Mutations in a nanobody designed against an RRM domain-containing protein

Target, an RRM domain-containing protein from Euteleostomi: LASTIVQVTNLSSAVSSEQMRTLFAFLGDIEELRLYPPDNTPLSFSSKVCYVKYREPSSVGVAQHLTNTVFIDRALIVVPCFLQPTVL

Starting nanobody, numbered sequentially like the target: QVKLQESGGGLVQPGESLTLSCAVSVRDFSDYMVGWYRQAPGKQREMVASILSEDIILYLDSVKGRFTVSRDNTKNTVKLQMNSLKPEDTAIYYCNAGSPGSSRYDKYWGQGTQVTVSS

Structure prediction before any mutation:
């Protein structure tokens, strides 16, 4: 079982898709990245979630090293996503 | 190739401080995400702190508030200020560097420097 997608949760409400792309590009070649809710969504108090699809499955393992590191104001949770999301 | 050289490790008592330093021999240092990992015996290597820019800094949750990572792009150095050291911080600390779009941000490693916090 080799996933090319990570789910990133416990994200700061202040995070932007540009910040996510900049950070996660150091972990591998990004094919697609989607942040929910999207940038500039008003009055977002819930945690954001980001899905990052990589070119290579090995990048999923590398990205998981970011789990429990604080980015902005919350510790990231980075796990493999084995679902096949159609929106990616 | 990229060469990384750590310094500053040692033996200290709990509550004391250490500063680790890493010299990184690259041409475009500001393009690299640089930082520190650690590995205790029998455990997996874990990210302690990494920095790309003032806006993109990561800290392991258990060291946030005690450790500070910084970089000097004119001297190609990255430093880790470790305050309020605890026995669980005992590990070999590795400097690392990676550039965007590589298959691994953690591709380049130093040889490591030992930090021991004795009870």

All structures and binding effects here are model predictions, and experiments might show something different.

Step 1. In terms of binding the target, L58V+P100L is predicted to leave the nanobody on par with the starting design, which remains the incumbent. The binder docks differently, however. Its CDR2 residue 58 exchanges target L23, L66, T69 and F71 for L27 and V62, while CDR3 residue 100 moves from target F26 to Q19, T22 and F71. Both arrangements cover largely nonpolar surface, which may be why neither prevails.

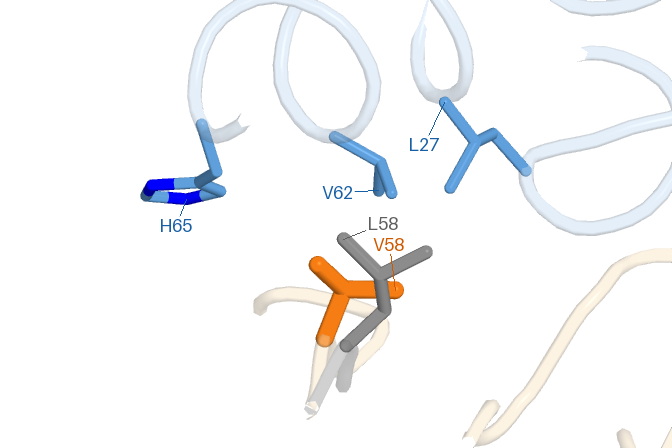
L58V near target L27, V62 and H65, with the old binder laid onto the new pose (in close-ups, old side chain gray, new orange, target blue). Each close-up shows one of several predicted models, with close polar atoms joined by dashes; the text goes by what most predictions agree on, which may be fewer bonds.

Step 2. The S99P+R104D variant's predicted affinity decreases sharply, and no reliable pose emerges. In the incumbent's CDR3, S99 only grazes target F26, while R104 lies against target V62. Aspartate reverses the charge and lacks arginine's long aliphatic stem, and proline restricts the backbone. Either could unsettle the loop.

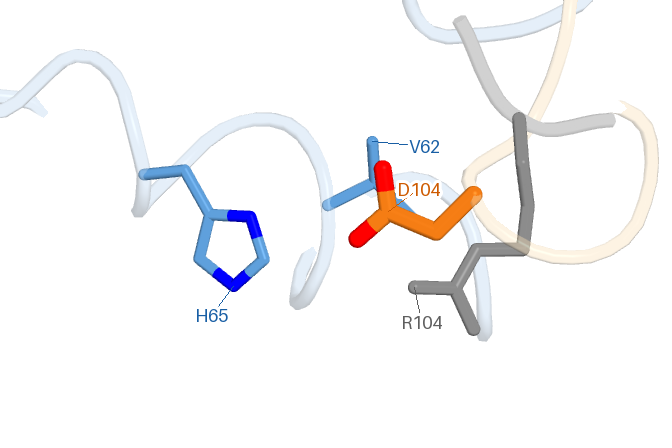
R104D near target V62 and H65, with the variant laid onto the earlier design's pose.

Step 3. Computed binding strength for Y32V+D55T seems far lower than for the incumbent, and the variant cannot be placed with confidence. Y32 in CDR1 has only marginal contact with target F26, as does D55 in CDR2 with target Q19 and F71. Such faint contacts do not explain the loss, though the new β-branched residues might alter the shapes of the loops.

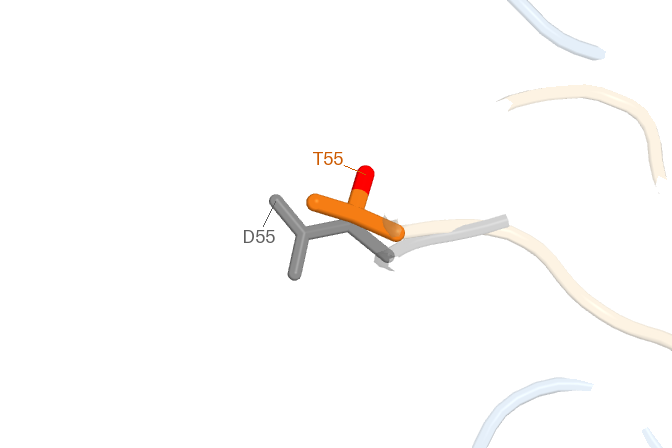
D55T, with the variant laid onto the earlier design's pose and no target residue close enough to draw.

Step 4. The M33W+I57F variant is built from the incumbent and is predicted to be the weaker binder, with an uncertain pose. M33 in CDR1 normally rests on L23 and F26 of a target helix, and I57 in CDR2 skims target V70, F71 and I72. Both flexible methionine and compact isoleucine give way to larger, rigid rings, so crowding is plausible at either position.

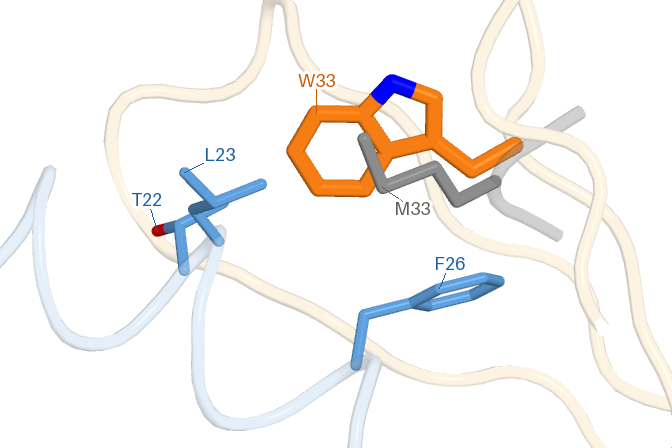
M33W with target T22, L23 and F26.

Step 5. After D31E, the modelled affinity is about the same, and the starting design stays in place. This CDR1 residue brushes target F26 both as aspartate and as glutamate. Lengthening a peripheral side chain by a methylene, with its charge intact, apparently matters little.

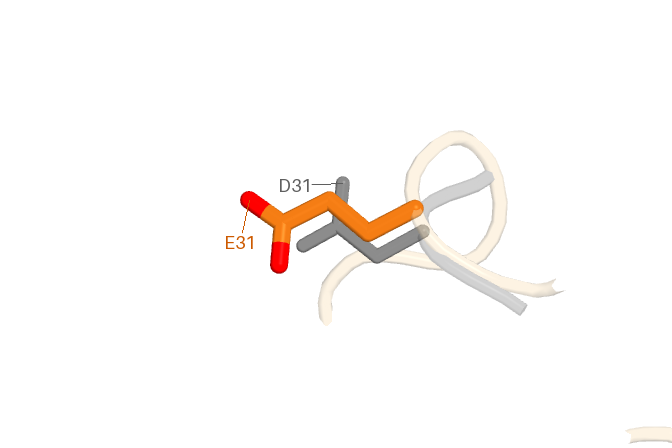
D31E, with no target residue close enough to draw.

Step 6. L52V+Y59Q counts as a predicted upgrade to binding and becomes the incumbent. Both positions are in CDR2. The smaller V52 still contacts target F26, and Q59 keeps the main-chain hydrogen bond that Y59 made to V70 on a target strand. Binder L58 loses target T69. The contacts offer no clear reason for the gain, and neither mutation can be credited alone.

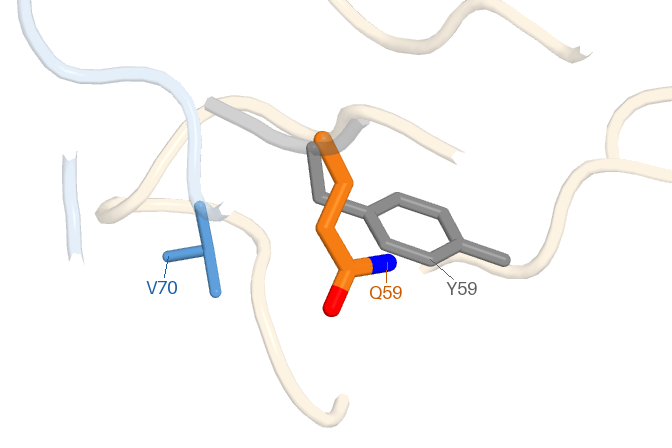
Y59Q with target V70.

Step 7. D31L+I56G is expected to make the nanobody far inferior to the incumbent at binding, and it yields no dependable pose. D31 in CDR1 is at the fringe of target F26, whereas I56 in CDR2 spans target T22, L23 and F71, where a helix meets a strand. Glycine removes that hydrophobic side chain and loosens the backbone. It is the likelier cause, although D31L is not tested separately.

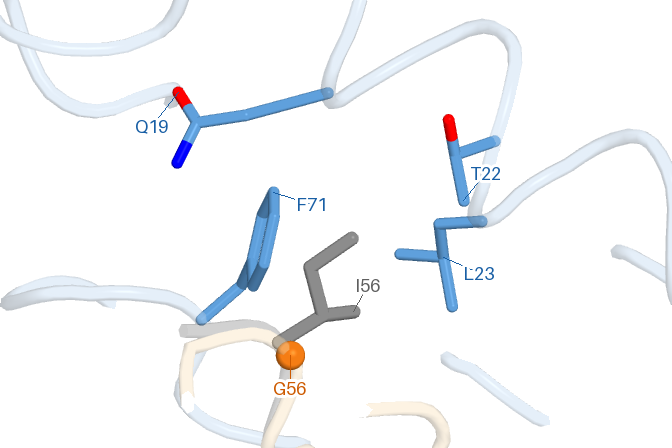
I56G near target Q19, T22, L23 and F71, with the variant laid onto the earlier design's pose.

Step 8. The D55Y+S102K variant's computed affinity falls steeply, and its position on the target is unresolved. In the incumbent, D55 in CDR2 just reaches target Q19 and F71, and S102 in CDR3 has no consistent contact, so lost packing is a poor explanation. As in step 3, a large loss accompanies replacement of D55, which may hint at a role in shaping CDR2, but each time another mutation is present.

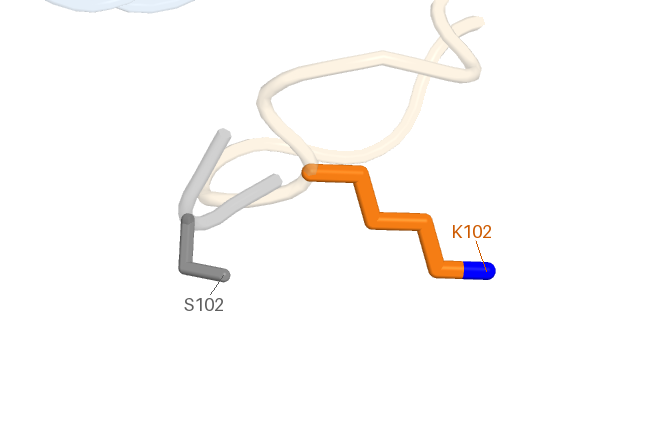
S102K, with the variant laid onto the earlier design's pose and no target residue close enough to draw.

Step 9. Predicted binding strength for V52I is lower than for the incumbent. The added methylene lets this CDR2 residue reach target L23 as well as F26, yet the extra contact brings no benefit. Space beside the target helix may be tight enough to suit valine better, a reading consistent with the move from leucine to valine in step 6.

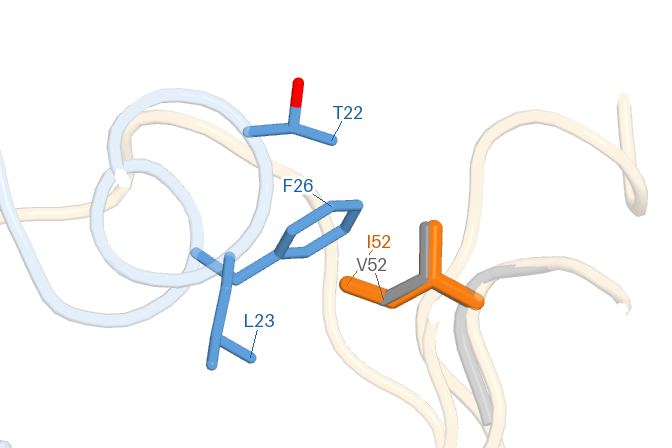
V52I with target T22, L23 and F26.

Step 10. The P100K variant, derived from the incumbent, is modelled as the stronger binder and replaces it. Proline at this CDR3 position touches target F26, while lysine extends across both A25 and F26. No salt bridge appears. The benefit may come from lysine's aliphatic stem lying along the helix with its charged tip free to stay solvated, or from a less constrained backbone.

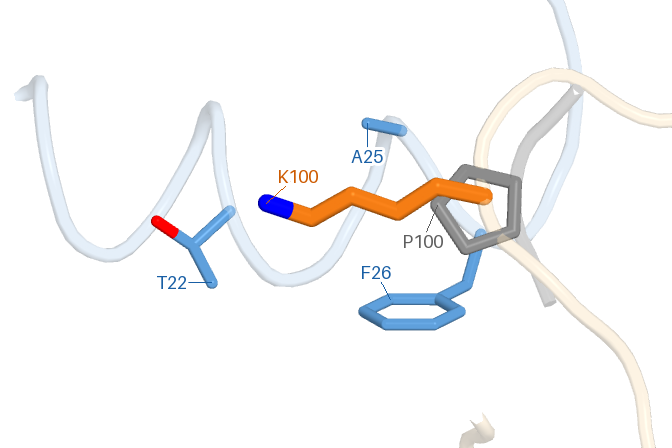
P100K with target T22, A25 and F26.

Step 11. After D31S+G98E, the expected affinity is much lower. Residue 31 in CDR1 and residue 98 in CDR3 remain at the edge of target F26, and binder M33 slips off target L23. These small shifts hardly account for the result. Glutamate may fit poorly where glycine allowed a tight backbone arrangement, but the pair does not isolate that effect.

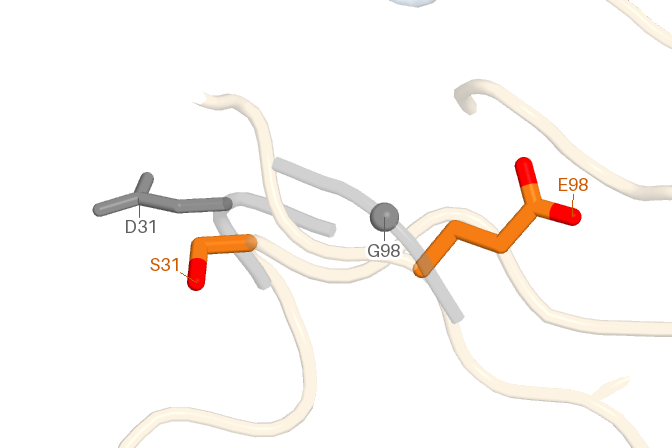
G98E and D31S, with no target residue close enough to draw.

Step 12. S99P on its own amounts to a predicted downgrade to binding. Like serine, proline at this CDR3 position scarcely meets target F26, while the distant framework residue D61 loses contact with target A75. Proline removes a backbone NH and limits rotation, so the cost may be indirect, arising from how this version of the loop seats the binder.

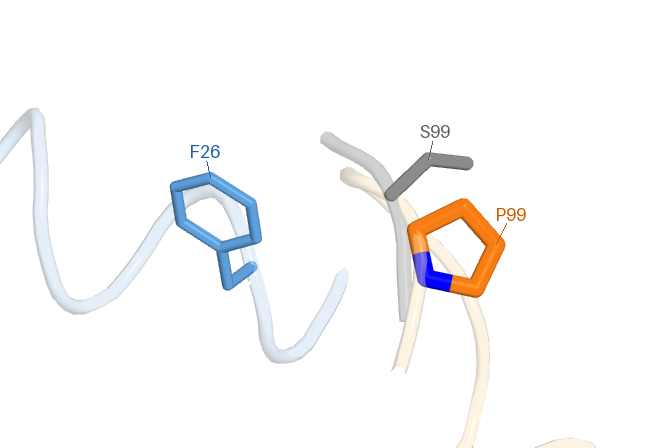
S99P with target F26.

Step 13. For binding the target, D31M+Q59M is computed to be on par with the incumbent, which is retained. M31 in CDR1 stays peripheral to target F26, M59 in CDR2 preserves the main-chain bond to target V70, and framework Y37 picks up target H65. Position 31 appears able to do without its charge, and methionine, unbranched and flexible, seems a fair substitute for glutamine at 59.

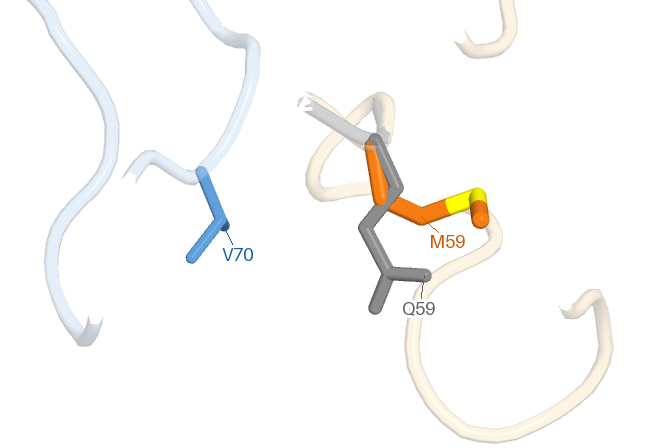
Q59M with target V70.

Step 14. The Q59F variant's modelled affinity decreases. The main-chain hydrogen bond from this CDR2 position to target V70 survives, so the contacts do not show why. With glutamine replacing tyrosine in step 6 and methionine tolerated in step 13, the result suggests that a flexible chain suits this strand-edge position better than an aromatic ring.

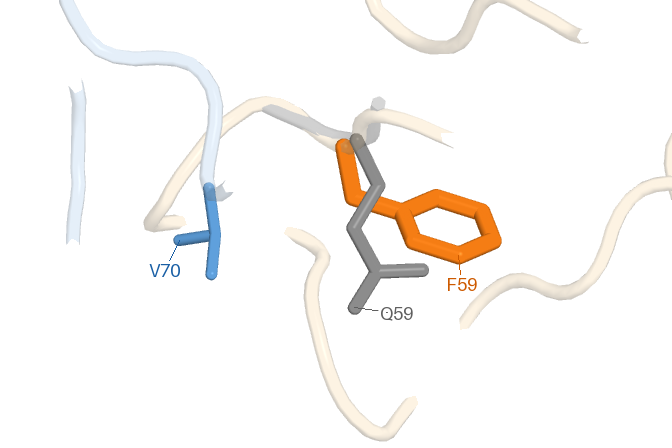
Q59F with target V70.

Step 15. Binding strength for S99R+K100L is predicted to be far below the incumbent's. In CDR3, R99 is as marginal to target F26 as serine was, and L100 covers target A25 and F26 just as lysine did, leaving the loss unexplained by contacts. Leucine at 100 is also present in the neutral, differently docked variant of step 1, so it is not necessarily harmful, and the bulky arginine may be involved.

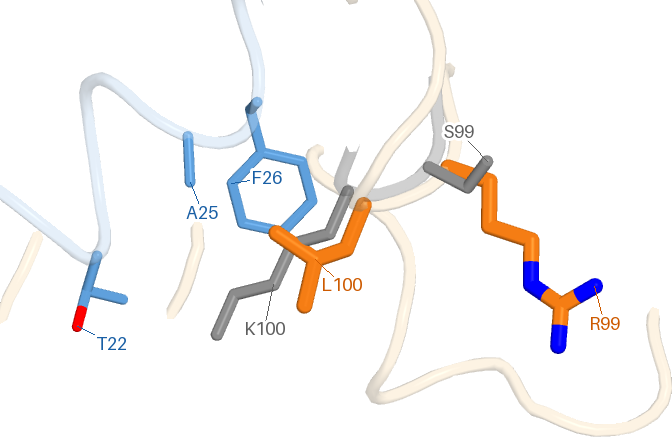
K100L and S99R with target T22, A25 and F26.

Step 16. Built from the incumbent, S99P+D106R is predicted to be the stronger binder and is carried forward. In CDR3, P99 still only grazes target F26, but R106 lies against and hydrogen-bonds to target H65, which D106 did not steadily contact. Elsewhere, the backbone of binder D55 bonds to target Q19, I56 also reaches Q19, and framework K64 bonds to the backbone of target D73. Binder M33 gives up target L23, and D61 loses target A75 and its main-chain bond to target N68. Since S99P alone is unfavorable in the same background, D106R probably supplies the gain, through arginine's reach and hydrogen-bond donors. Whether proline helps in its presence is untested.

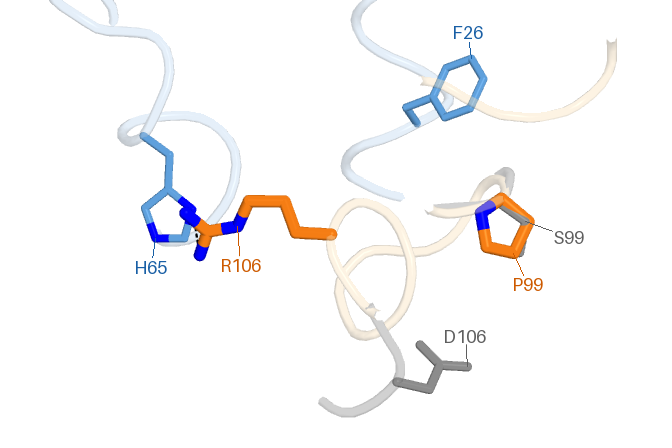
D106R and S99P near target F26 and H65, with the old binder laid onto the new pose.

Step 17. After I56K+G101A, the computed affinity is far lower, and the binder adopts another pose. I56 in CDR2 had covered target Q19, T22, L23 and F71, whereas K56 instead hydrogen-bonds to the backbone of target H65. In CDR3, G101's main-chain bond to target F26 disappears, and A101 makes no lasting contact. A charge on the nonpolar patch or a methyl group on the closely approaching loop could each dislodge the binder.

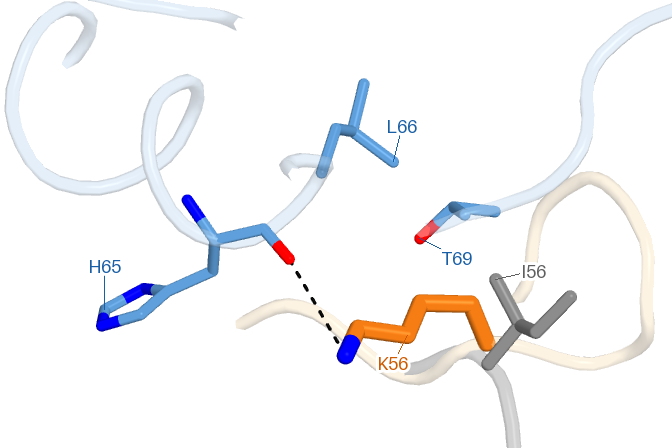
I56K near target H65, L66 and T69, with the old binder laid onto the new pose.

Step 18. Q59Y+R106D, which restores two starting residues, is a large predicted downgrade to binding. Y59 in CDR2 keeps the main-chain bond to target V70, but D106 in CDR3 lets go of target H65. The pose shifts, breaking the hydrogen bonds from binder D55, K64 and G101 to target Q19, D73 and F26, respectively. New contacts from binder V52 to target L23, and from binder L60 and D61 to target N68, apparently do not compensate. Both reversions could contribute, in line with steps 14 and 16.

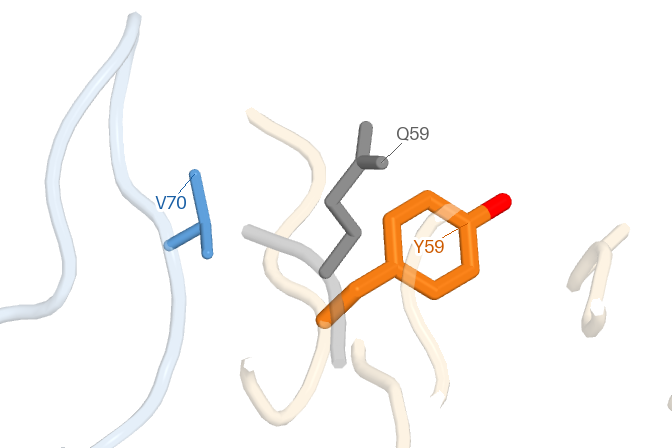
Q59Y with target V70.

Step 19. In binding the target, I57Y is predicted to make the nanobody greatly inferior to the incumbent. This CDR2 residue still skims target V70 and F71, though no longer I72. The larger changes lie elsewhere: binder D55 and G101 lose their hydrogen bonds to target Q19 and F26, and S102 leaves target V62. The ring may disturb CDR2 and the seating of the whole binder, which would also fit the loss with I57F in step 4.

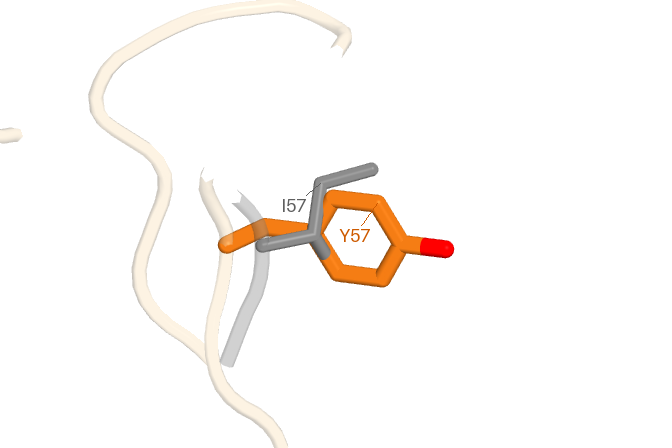
I57Y, with no target residue close enough to draw.

The best design overall is that of step 16, carrying L52V+Y59Q+S99P+P100K+D106R. Its interface is modelled with confidence, and it is predicted to bind far better than the starting nanobody.

Final nanobody: QVKLQESGGGLVQPGESLTLSCAVSVRDFSDYMVGWYRQAPGKQREMVASIVSEDIILQLDSVKGRFTVSRDNTKNTVKLQMNSLKPEDTAIYYCNAGPKGSSRYRKYWGQGTQVTVSS

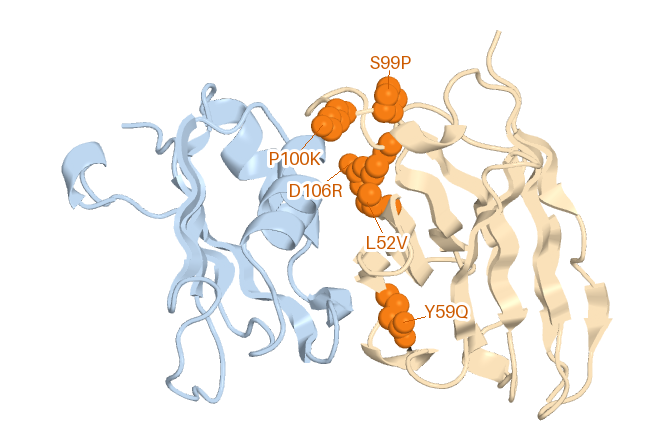
The final complex, with the target pale blue, the binder pale orange and side chains that differ from the start as orange spheres.

For this target, the predictions favor nonpolar cover over L23, F26, L66 and F71. Binder I56 and L58 supply hydrophobic side chains around target L23 and F71, while M33, V52, K100 and Y105 surround target F26, and framework M47 meets target T69. Valine is preferred to isoleucine at binder position 52, and lysine to proline at 100.

Hydrogen bonds border this patch. Binder position 59 pairs with target V70 through its backbone and fares best with a flexible side chain such as glutamine or methionine. At 106 the predictions favor arginine, which joins Y105 in bonding to target H65. Binder G101, D55 and K64 add bonds to target F26, Q19 and D73, and are best retained.

The predictions argue against aromatic rings at binder positions 57 and 59, and against proline at 99 without R106. Glycine or lysine at 56, tryptophan at 33, acids at 98 or 104, and replacements of Y32, D55, G101 or S102 also look risky, though that evidence comes only from paired mutations. Position 31 accepts glutamate or methionine without predicted gain, but slight contact is no guarantee that a residue can be changed freely, as I57 shows.